# Side chains at the interface of a minibinder and Kinase binding protein

Our target is Kinase binding protein.

Here is its sequence: MLLVFESQTHEAEKLIELLKKNGADAIFDESKTYGSNHISMALYQTVQAFKNKSNFADDFSLEYLIRLSGEKQISKALTFGVKNGSKRIGIIVDEEKKSNIINILGQPVAPGRYDKDFIIEYFEIVDIDNQIETEKKIFEKIALLNTKI

And here is the 77-residue minibinder we start from: SKKLTTEDKWEAQVLLGLLILNLVPLKEVAKMGKDYEEGDISAKELVEKIGNKFIEIGAIFPIAEEILKKLRKKYVN

Folding the sequences together gives this model.
Amino acid sequence: MLLVFESQTHEAEKLIELLKKNGADAIFDESKTYGSNHISMALYQTVQAFKNKSNFADDFSLEYLIRLSGEKQISKALTFGVKNGSKRIGIIVDEEKKSNIINILGQPVAPGRYDKDFIIEYFEIVDIDNQIETEKKIFEKIALLNTKI
Amino acid sequence: SKKLTTEDKWEAQVLLGLLILNLVPLKEVAKMGKDYEEGDISAKELVEKIGNKFIEIGAIFPIAEEILKKLRKKYVN
């Protein structure tokens, strides 16, 4: 399941370690995504990468950032990760471990608040309000990773 | 058509990701996707399995419903 939290992140590396220990499969900056379809597509691509043994990273959480960003370079993938100053933390976690994450981060908030300027610049979007064309460009970038074996 | 186009496959993959996010086990979703890619099920069968799974979990999102309608029209009907 997807959980989103508003937080003032100070010690991001420690927080990421704690969240992983408590069952978080993916930890990302939700503000840098183009919403549910982007998040979902990247998750499916991550799961398939491990099933097909075509994953770039051994760590599921890092592989998710690679698929979310459409880039196998770790520095670019980490742009989508939680850092000091991140304000919207996205968590993918099994329902049975949901309470562990809530105990760390508090009450979840509604998803879908994203940084349009980042998305325009990073994905080179022409018209951010055209959802179909924006998603198509993002999905094209993500799918091109499968050609870089 | 019997095979999903590139863009229709991306839409099917979005739906598969949404099933994972809505409590469908990872292994079950991965199997549906892999069975299609290996030719063990048709595009029609994949779209039907995805649709049946959304009904089973009782979770219908407006975006998932819209995508599913489009894929059903092309591949099931």
């Amino acid at each position: 399941m997807l959980l989103v939290f508003e937080s003032q992140t100070h010690e991001a590396e420690k927080l990421i370690e704690l969240l992983k220990k408590n069952g978080a499969d993916a930890i990302f900056d939700e503000s840098k995504t183009y919403g549910s379809n982007h998040i979902s597509m990247a998750l499916y691509q991550t799961v398939q990468a491990f099933k097909n043994k075509s994953n770039f990273a051994d760590d599921f959480s890092l592989e998710y950032l690679i698929r979310l960003s459409g880039e196998k370079q770790i520095s670019k993938a980490l742009t989508f990760g939680v850092k000091n100053g991140s304000k919207r933390i996205g968590i993918i976690v099994d329902e049975e471990k949901k309470s562990n994450i809530i105990n760390i981060l508090g009450q979840p908030v509604a998803p879908g608040r994203y940084d349009k300027d980042f998305i325009i610049e990073y994905f080179e979007i022409v018209d951010i309000d055209n959802q179909i064309e924006t998603e198509k460009k993002i999905f094209e970038k993500i799918a091109l990773l499968n050609t870089k074996i | 058509s019997k095979k999903l186009t590139t863009e229709d496959k991306w839409e099917a993959q979005v739906l598969l990701g949404l099933l994972i996010l809505n409590l469908v086990p990872l292994k079950e979703v991965a199997k549906m996707g892999k069975d299609y890619e290996e030719g063990d099920i048709s595009a029609k069968e994949l779209v039907e399995k995805i649709g049946n799974k959304f009904i089973e979990i009782g979770a219908i999102f407006p975006i998932a419903e819209e995508i599913l309608k489009k894929l059903r029209k092309k591949y099931v009907n």

Every structure and every effect on binding here is computed rather than measured.

## Design 1: Positions 7, 13, 30 and 63

We begin on the binder with glutamate 7 to lysine, glutamine 13 to glutamate, alanine 30 to threonine and isoleucine 63 to asparagine. Together they leave us a far weaker predicted binder.

Originally, Glu7 forms a salt bridge with target Lys136, Gln13 hydrogen-bonds to target Gln45, Ala30 rests against target Lys51, and Ile63 hardly reaches the target. The variant has no reliable pose. Lysine facing lysine may be repulsive, but we cannot separate the edits. The start remains the running best.

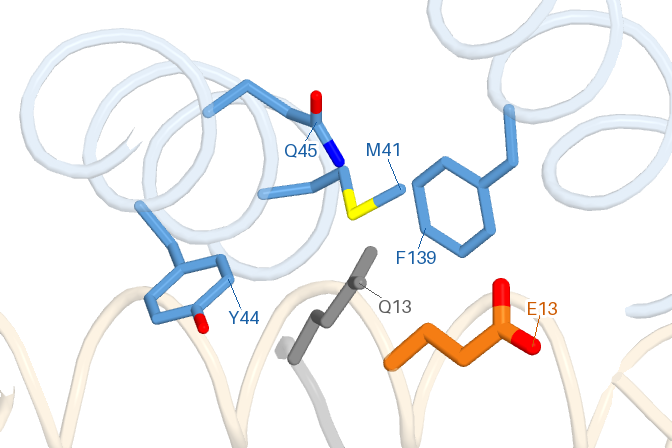
Glutamine 13 to glutamate, overlaid on the earlier pose, with the old side chain gray, the new one orange, and target Met41, Tyr44, Gln45 and Phe139 blue. Each close-up shows one of several predicted models, with close polar atoms joined by dashes; a bond that most other predictions lack is treated as absent in the text.

## Design 2: Position 7

Now take glutamate 7 to asparagine, alone. It makes predicted binding weaker.

Glu7, in the binder's first helix, both lies against target Lys136 and pairs with its charge. Asparagine is shorter and neutral, so it plausibly does neither well, though we have no dependable structure to check. We keep glutamate.

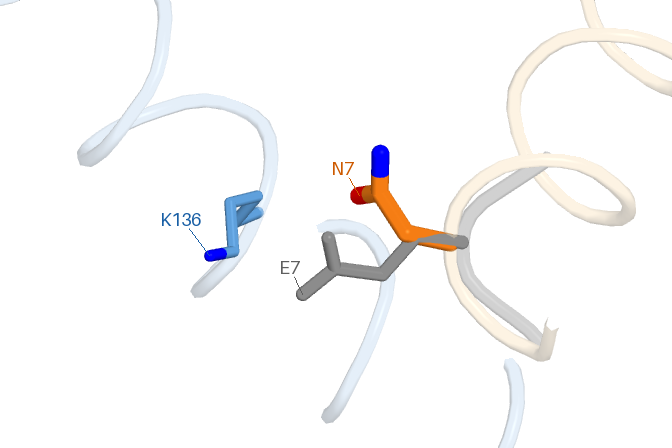
Glutamate 7 to asparagine, beside target Lys136.

## Design 3: Position 34

Next comes lysine 34 to aspartate, and the computed verdict is beneficial.

Think about the charges. In the binder's second helix, Lys34 sits against target Lys51, positive beside positive. Aspartate makes a salt bridge there and adds a hydrogen bond to target Gln48. Trading repulsion for attraction is the likely explanation, and this becomes the running best.

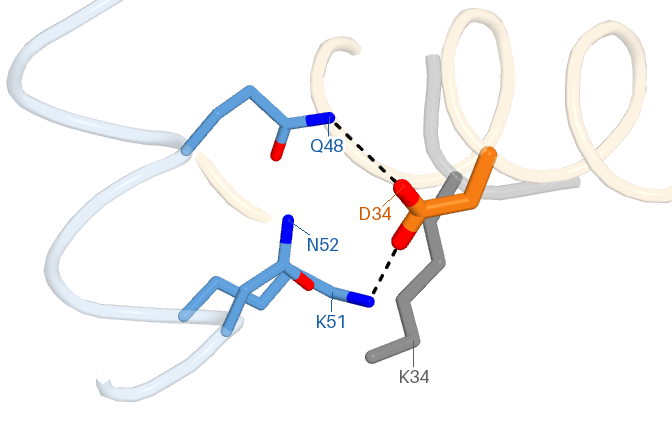
Lysine 34 to aspartate, with target Gln48, Lys51 and Asn52.

## Design 4: Positions 10, 13, 17 and 20

Here we have tryptophan 10 to valine, glutamine 13 to methionine, glycine 17 to threonine and isoleucine 20 to leucine. The result is a large loss of predicted affinity.

All lie in the first helix. Trp10 spreads across target Met41, Lys136, Phe139, Glu140 and Ala143, a surface valine could hardly cover, and methionine lacks the amide that Gln13 offers target Gln45. With no credible pose, we cannot apportion blame, and we keep none of these.

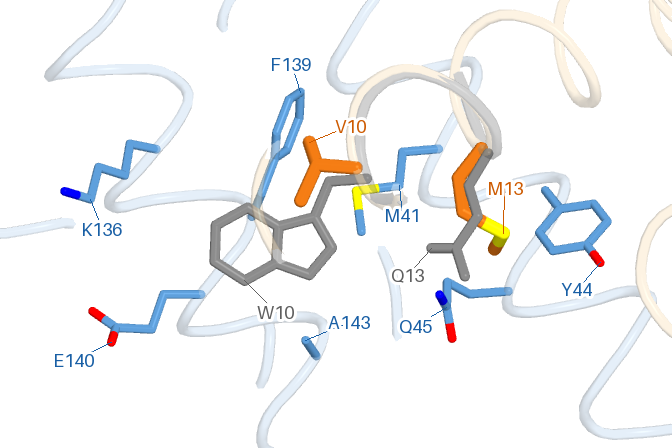
Tryptophan 10 to valine and glutamine 13 to methionine, overlaid on the earlier pose, with target Met41, Tyr44, Gln45 and Phe139.

## Design 5: Position 20

What about isoleucine 20 to valine? In the modelled complex, this edit sharply reduces affinity.

Binder Ile20 nestles against target Leu43, Tyr44 and Val47. Valine is just one carbon smaller, yet the binder can no longer be placed with confidence. That suggests this hydrophobic patch needs the reach of isoleucine, which stays.

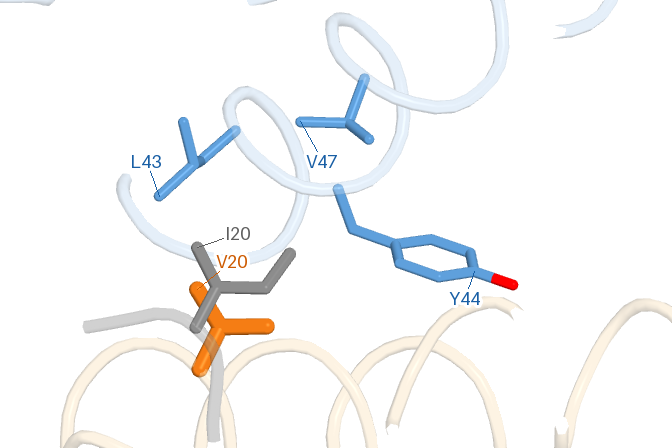
Isoleucine 20 to valine, with target Leu43, Tyr44 and Val47.

## Design 6: Positions 23 and 30

The binder bearing leucine 23 to asparagine and alanine 30 to leucine is predicted to engage the target far more tightly than the running best does.

In a binder loop, Leu23 merely leans on target Glu95, whereas asparagine hydrogen-bonds to it. On the second helix, Ala30 meets only target Lys51, whereas leucine also reaches Val47 and Gln48. Binder Asp34 gives up its hydrogen bond to Gln48 but settles against Lys51. The polar match, the fuller packing or both could be responsible, and we carry both edits forward.

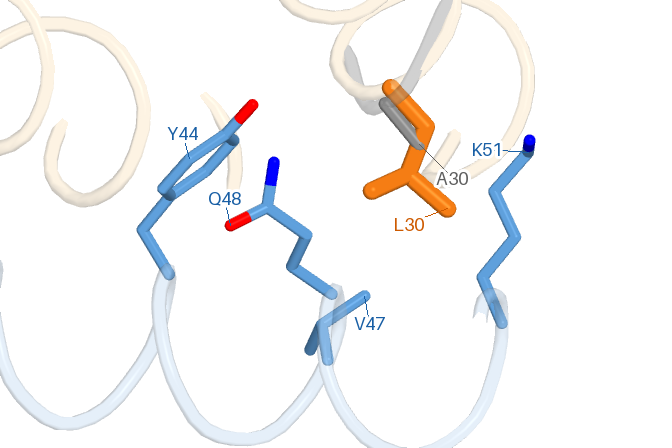
Alanine 30 to leucine, with target Tyr44, Val47, Gln48 and Lys51.

## Design 7: Position 26

Leucine 26 to valine leaves us a stronger predicted binder.

Either side chain touches target Val47 from the second helix. Elsewhere, binder Asn23 gains packing against target Glu95, while binder Ile20 loses it against target Tyr44. These shifts don't clearly explain the gain, but Val26 joins the running best.

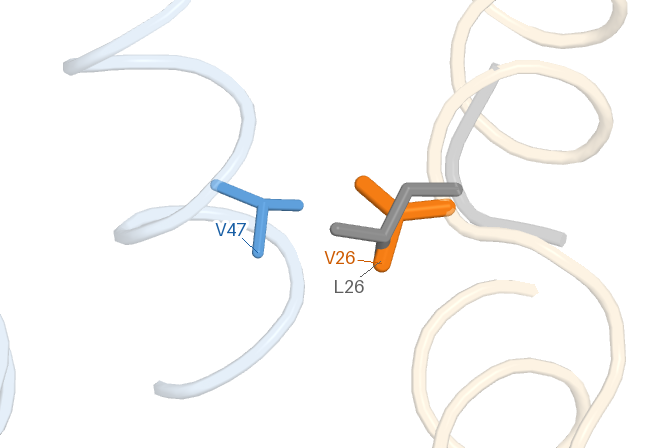
Leucine 26 to valine, beside target Val47.

## Design 8: Position 48

Glutamate 48 to leucine makes essentially no difference to predicted binding.

This position is in the binder's third helix, and neither residue keeps a lasting contact with the target. Contacts do appear elsewhere, including a backbone hydrogen bond between binder Leu21 and target Met1, but without evident benefit. We retain glutamate.

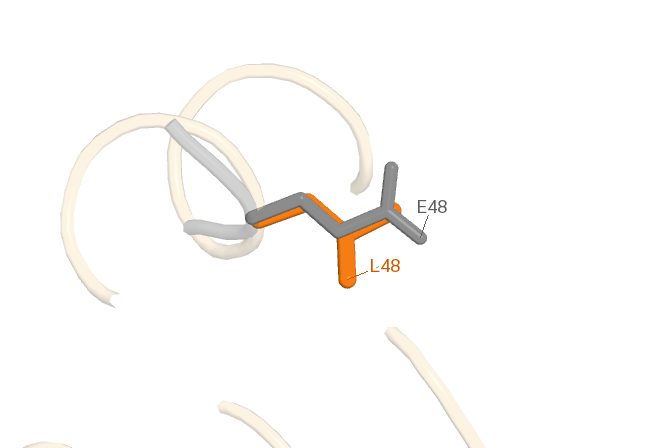
Glutamate 48 to leucine, with no target residue near enough to draw.

## Design 9: Positions 14, 20, 21 and 30

Now consider valine 14 to isoleucine, isoleucine 20 to leucine, leucine 21 to alanine and leucine 30 to isoleucine. The computed verdict is strongly detrimental.

Binder Val14 fits against target Asn37 and Phe139, and binder Leu21 against target Met1, Ser40, Leu43 and Ile92. Alanine removes most of that leucine, while the other edits alter size or branching. Everything stays nonpolar, yet no trustworthy pose emerges, so shape probably matters too. The running best stands.

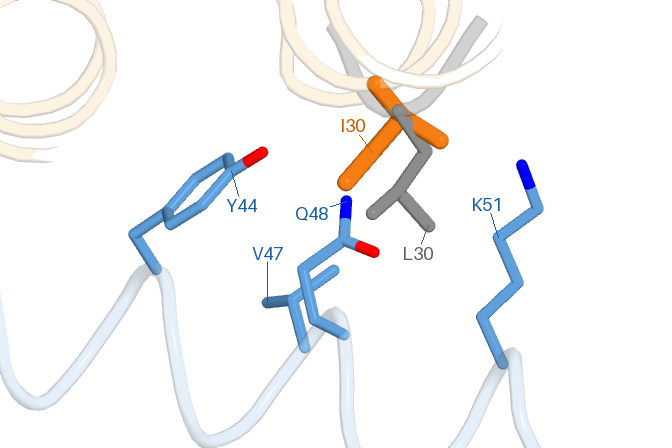
Leucine 30 to isoleucine, with target Tyr44, Val47, Gln48 and Lys51.

## Design 10: Position 17

Glycine 17 to threonine, this time alone, brings a large loss of predicted affinity.

Gly17 only grazes target Ser40, Leu43 and Tyr44, so you might think it unimportant. But having no side chain may be what lets the first helix come so close. Threonine would presumably crowd that spot, although its pose is uncertain. Glycine stays.

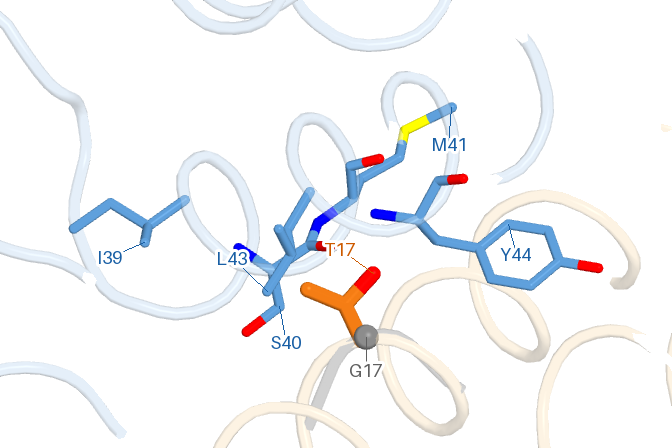
Glycine 17 to threonine, overlaid on the earlier pose, with target Ser40, Leu43 and Tyr44.

## Design 11: Positions 21, 23, 30 and 34

We turn to leucine 21 to alanine, asparagine 23 to phenylalanine, leucine 30 to tyrosine and aspartate 34 to isoleucine. For the modelled complex, this combination greatly reduces affinity.

Phenylalanine cannot reproduce the hydrogen bond to target Glu95, nor isoleucine the salt bridge to target Lys51, and well-packed leucines are replaced too. No convincing pose tells us which matters most. We set them all aside.

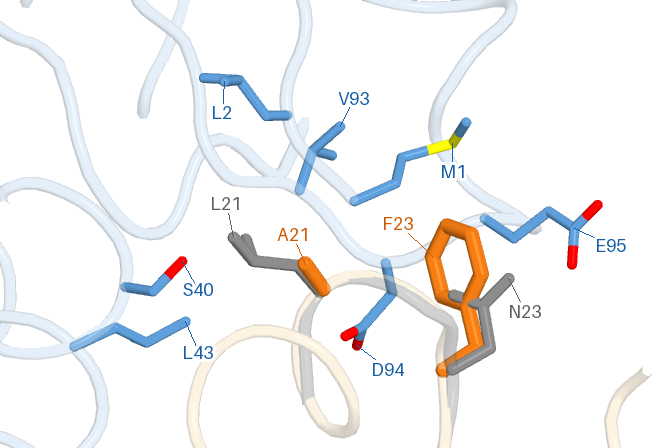
Leucine 21 to alanine and asparagine 23 to phenylalanine, overlaid on the earlier pose, with target Met1, Ser40, Leu43 and Glu95.

## Design 12: Position 40

With aspartate 40 to lysine, the binder is expected to hold the target about as tightly as the running best does.

Neither side chain in this binder loop consistently meets the target. Compare position 34: reversing a charge seems to count when there is a partner across the interface. We keep aspartate.

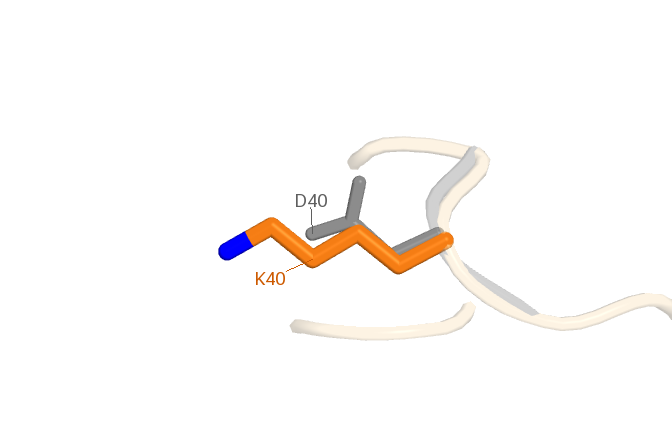
Aspartate 40 to lysine, with no target residue within drawing range.

## Design 13: Position 30

Leucine 30 to proline leaves us a weaker predicted binder.

In the running best, Leu30 contacts target Tyr44, Val47, Gln48 and Lys51. Proline retains only Val47 and Lys51, and binder Asp34 loses its packing against that lysine. Proline may also strain the helix, since it lacks a backbone amide hydrogen. Contacts gained along the first helix apparently don't compensate, so leucine stays.

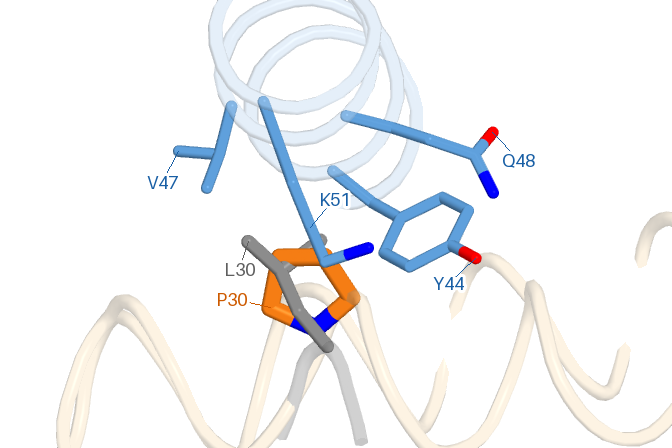
Leucine 30 to proline, with target Tyr44, Val47, Gln48 and Lys51.

## Design 14: Positions 20, 21, 23 and 30

Take isoleucine 20 to phenylalanine, leucine 21 to alanine, asparagine 23 to aspartate and leucine 30 to isoleucine. They make predicted binding far weaker.

Ile20 and Leu21 share target Leu43, and here one grows while the other shrinks. Aspartate would also bring a negative charge toward target Glu95. These are only suspects, because the bound arrangement is unresolved. Nothing carries forward.

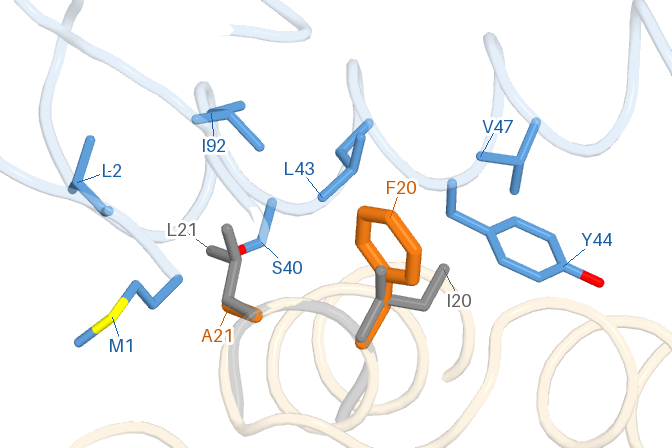
Leucine 21 to alanine and isoleucine 20 to phenylalanine, overlaid on the earlier pose, with target Met1, Leu43, Val47 and Ile92.

## Design 15: Positions 10, 21, 26 and 30

Next are tryptophan 10 to tyrosine, leucine 21 to phenylalanine, valine 26 to tryptophan and leucine 30 to arginine. The predicted verdict is heavily detrimental.

Tyrosine offers a smaller ring to the patch around target Phe139, while the others add bulk near target Leu43 and Val47. Poor fit is a reasonable guess, with no reliable pose to confirm it. We stay with the running best.

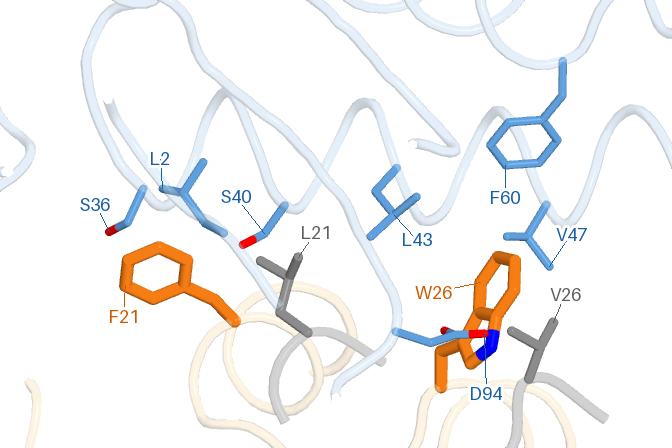
Leucine 21 to phenylalanine and valine 26 to tryptophan, with target Leu2, Ser40, Leu43, Val47 and Phe60.

## Design 16: Position 30

Leucine 30 to lysine gives a steep loss of predicted affinity.

Lysine would put a positive charge where leucine covers target Tyr44 and Val47, right beside target Lys51. The pose is unresolved, but we can infer a cost from burying that charge, from repulsion, or from both. We keep leucine.

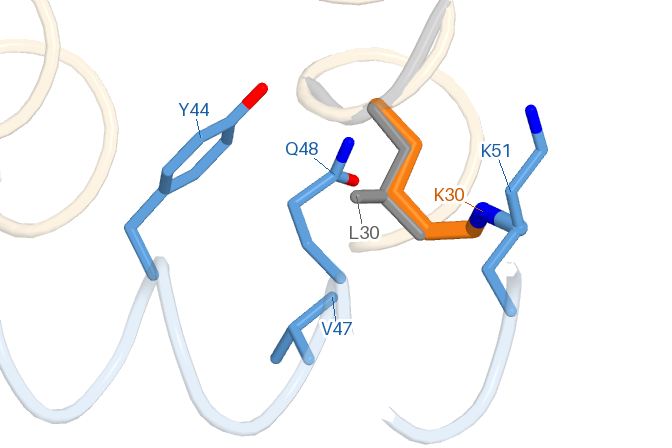
Leucine 30 to lysine, with target Tyr44, Val47, Gln48 and Lys51.

## Design 17: Position 7

Now glutamate 7 to tyrosine. In the modelled complex, this edit is roughly neutral for affinity.

The salt bridge with target Lys136 disappears, but tyrosine still lies against that lysine. Recall that the shorter asparagine fared worse. Perhaps reaching Lys136 is what matters, and a ring can stand in for the charge pair. Glu7 remains.

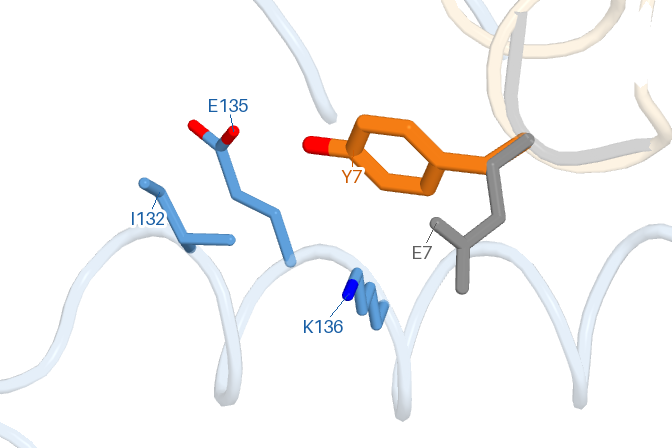
Glutamate 7 to tyrosine, with target Ile132, Glu135 and Lys136.

## Design 18: Positions 30 and 33

The binder bearing leucine 30 to tryptophan and glycine 33 to leucine is predicted to engage the target far less tightly than the running best does.

Trp30 keeps target Val47 and Lys51 but loses Tyr44 and Gln48. Binder Leu33 now presses on Tyr44, which glycine only brushed. The first helix gains contacts, while binder Asn23 and Asp34 lose packing. The added bulk may shift how the binder sits, and we take neither edit.

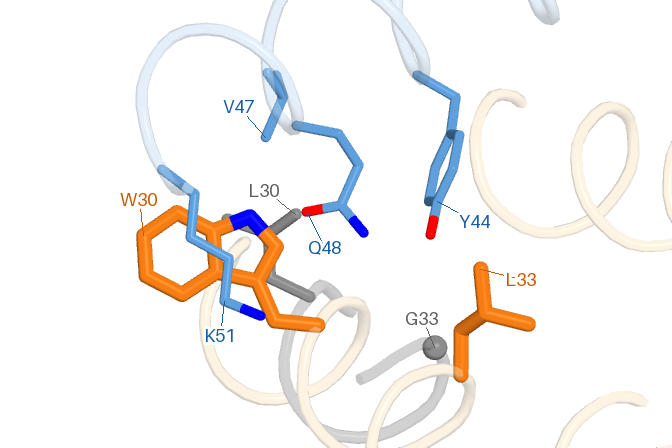
Leucine 30 to tryptophan and glycine 33 to leucine, with target Tyr44, Val47, Gln48 and Lys51.

## Design 19: Positions 18, 26, 34 and 63

Here we have leucine 18 to tyrosine, valine 26 to isoleucine, aspartate 34 to glutamate and isoleucine 63 to serine. Together they leave us a stronger predicted binder.

On the first helix, Leu18 touches just target Ser40. Tyrosine lies along target Ser36, Asn37 and Ser40, hydrogen-bonding to Ser36 and Asn37 and, through its backbone, to Ser40. Binder Ile26 still meets target Val47, Glu34 preserves the salt bridge to target Lys51, and Ser63 stays at the fringe. Binder Leu21 gains a backbone hydrogen bond with target Met1, while Asn23 loses packing against target Glu95. Tyrosine is a tempting explanation, but no design isolates it. All four edits are kept.

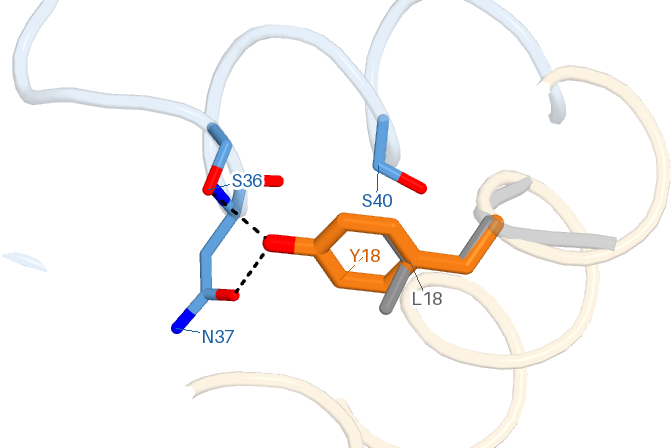
Leucine 18 to tyrosine, with target Ser36, Asn37 and Ser40.

## What this target wants

Design 19 is our overall best, with a confidently modelled interface and far better predicted binding than the start. It carries Tyr18, Asn23, Ile26, Leu30, Glu34 and Ser63.

Here is its sequence: SKKLTTEDKWEAQVLLGYLILNNVPIKEVLKMGEDYEEGDISAKELVEKIGNKFIEIGAIFPSAEEILKKLRKKYVN

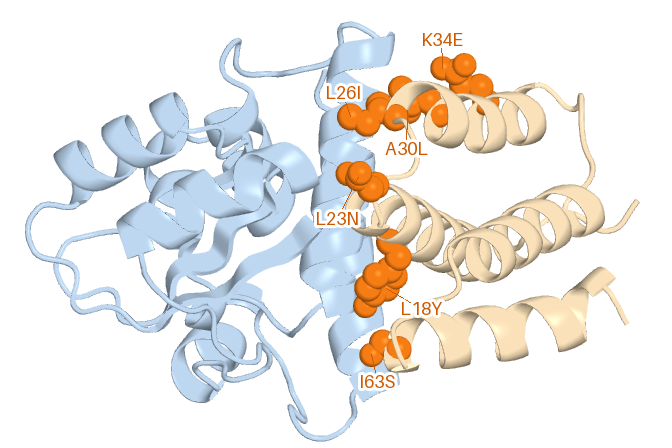
The whole final complex, with the target pale blue, the binder pale orange, and side chains that differ from the start as orange spheres.

So what do the predictions favor? Along the binder's first helix, they favor closely fitted hydrophobic side chains: Trp10 and Val14 against target Met41 and Phe139, and Ile20 and Leu21 around target Leu43. Of these, only Ile20 is tested alone. They also favor glycine at 17, and glutamate or tyrosine at 7 to reach target Lys136.

Along the second helix, they favor an acidic residue at 34 facing target Lys51, leucine at 30 over target Val47, and valine over leucine at 26, where isoleucine also appears compatible. The polar Tyr18 and Asn23 belong to favored combinations, though their separate contributions are unknown.

Finally, the predictions favor avoiding asparagine at 7, threonine at 17, valine at 20, proline or lysine at 30, a positive charge at 34, and added bulk at 30 and 33 together.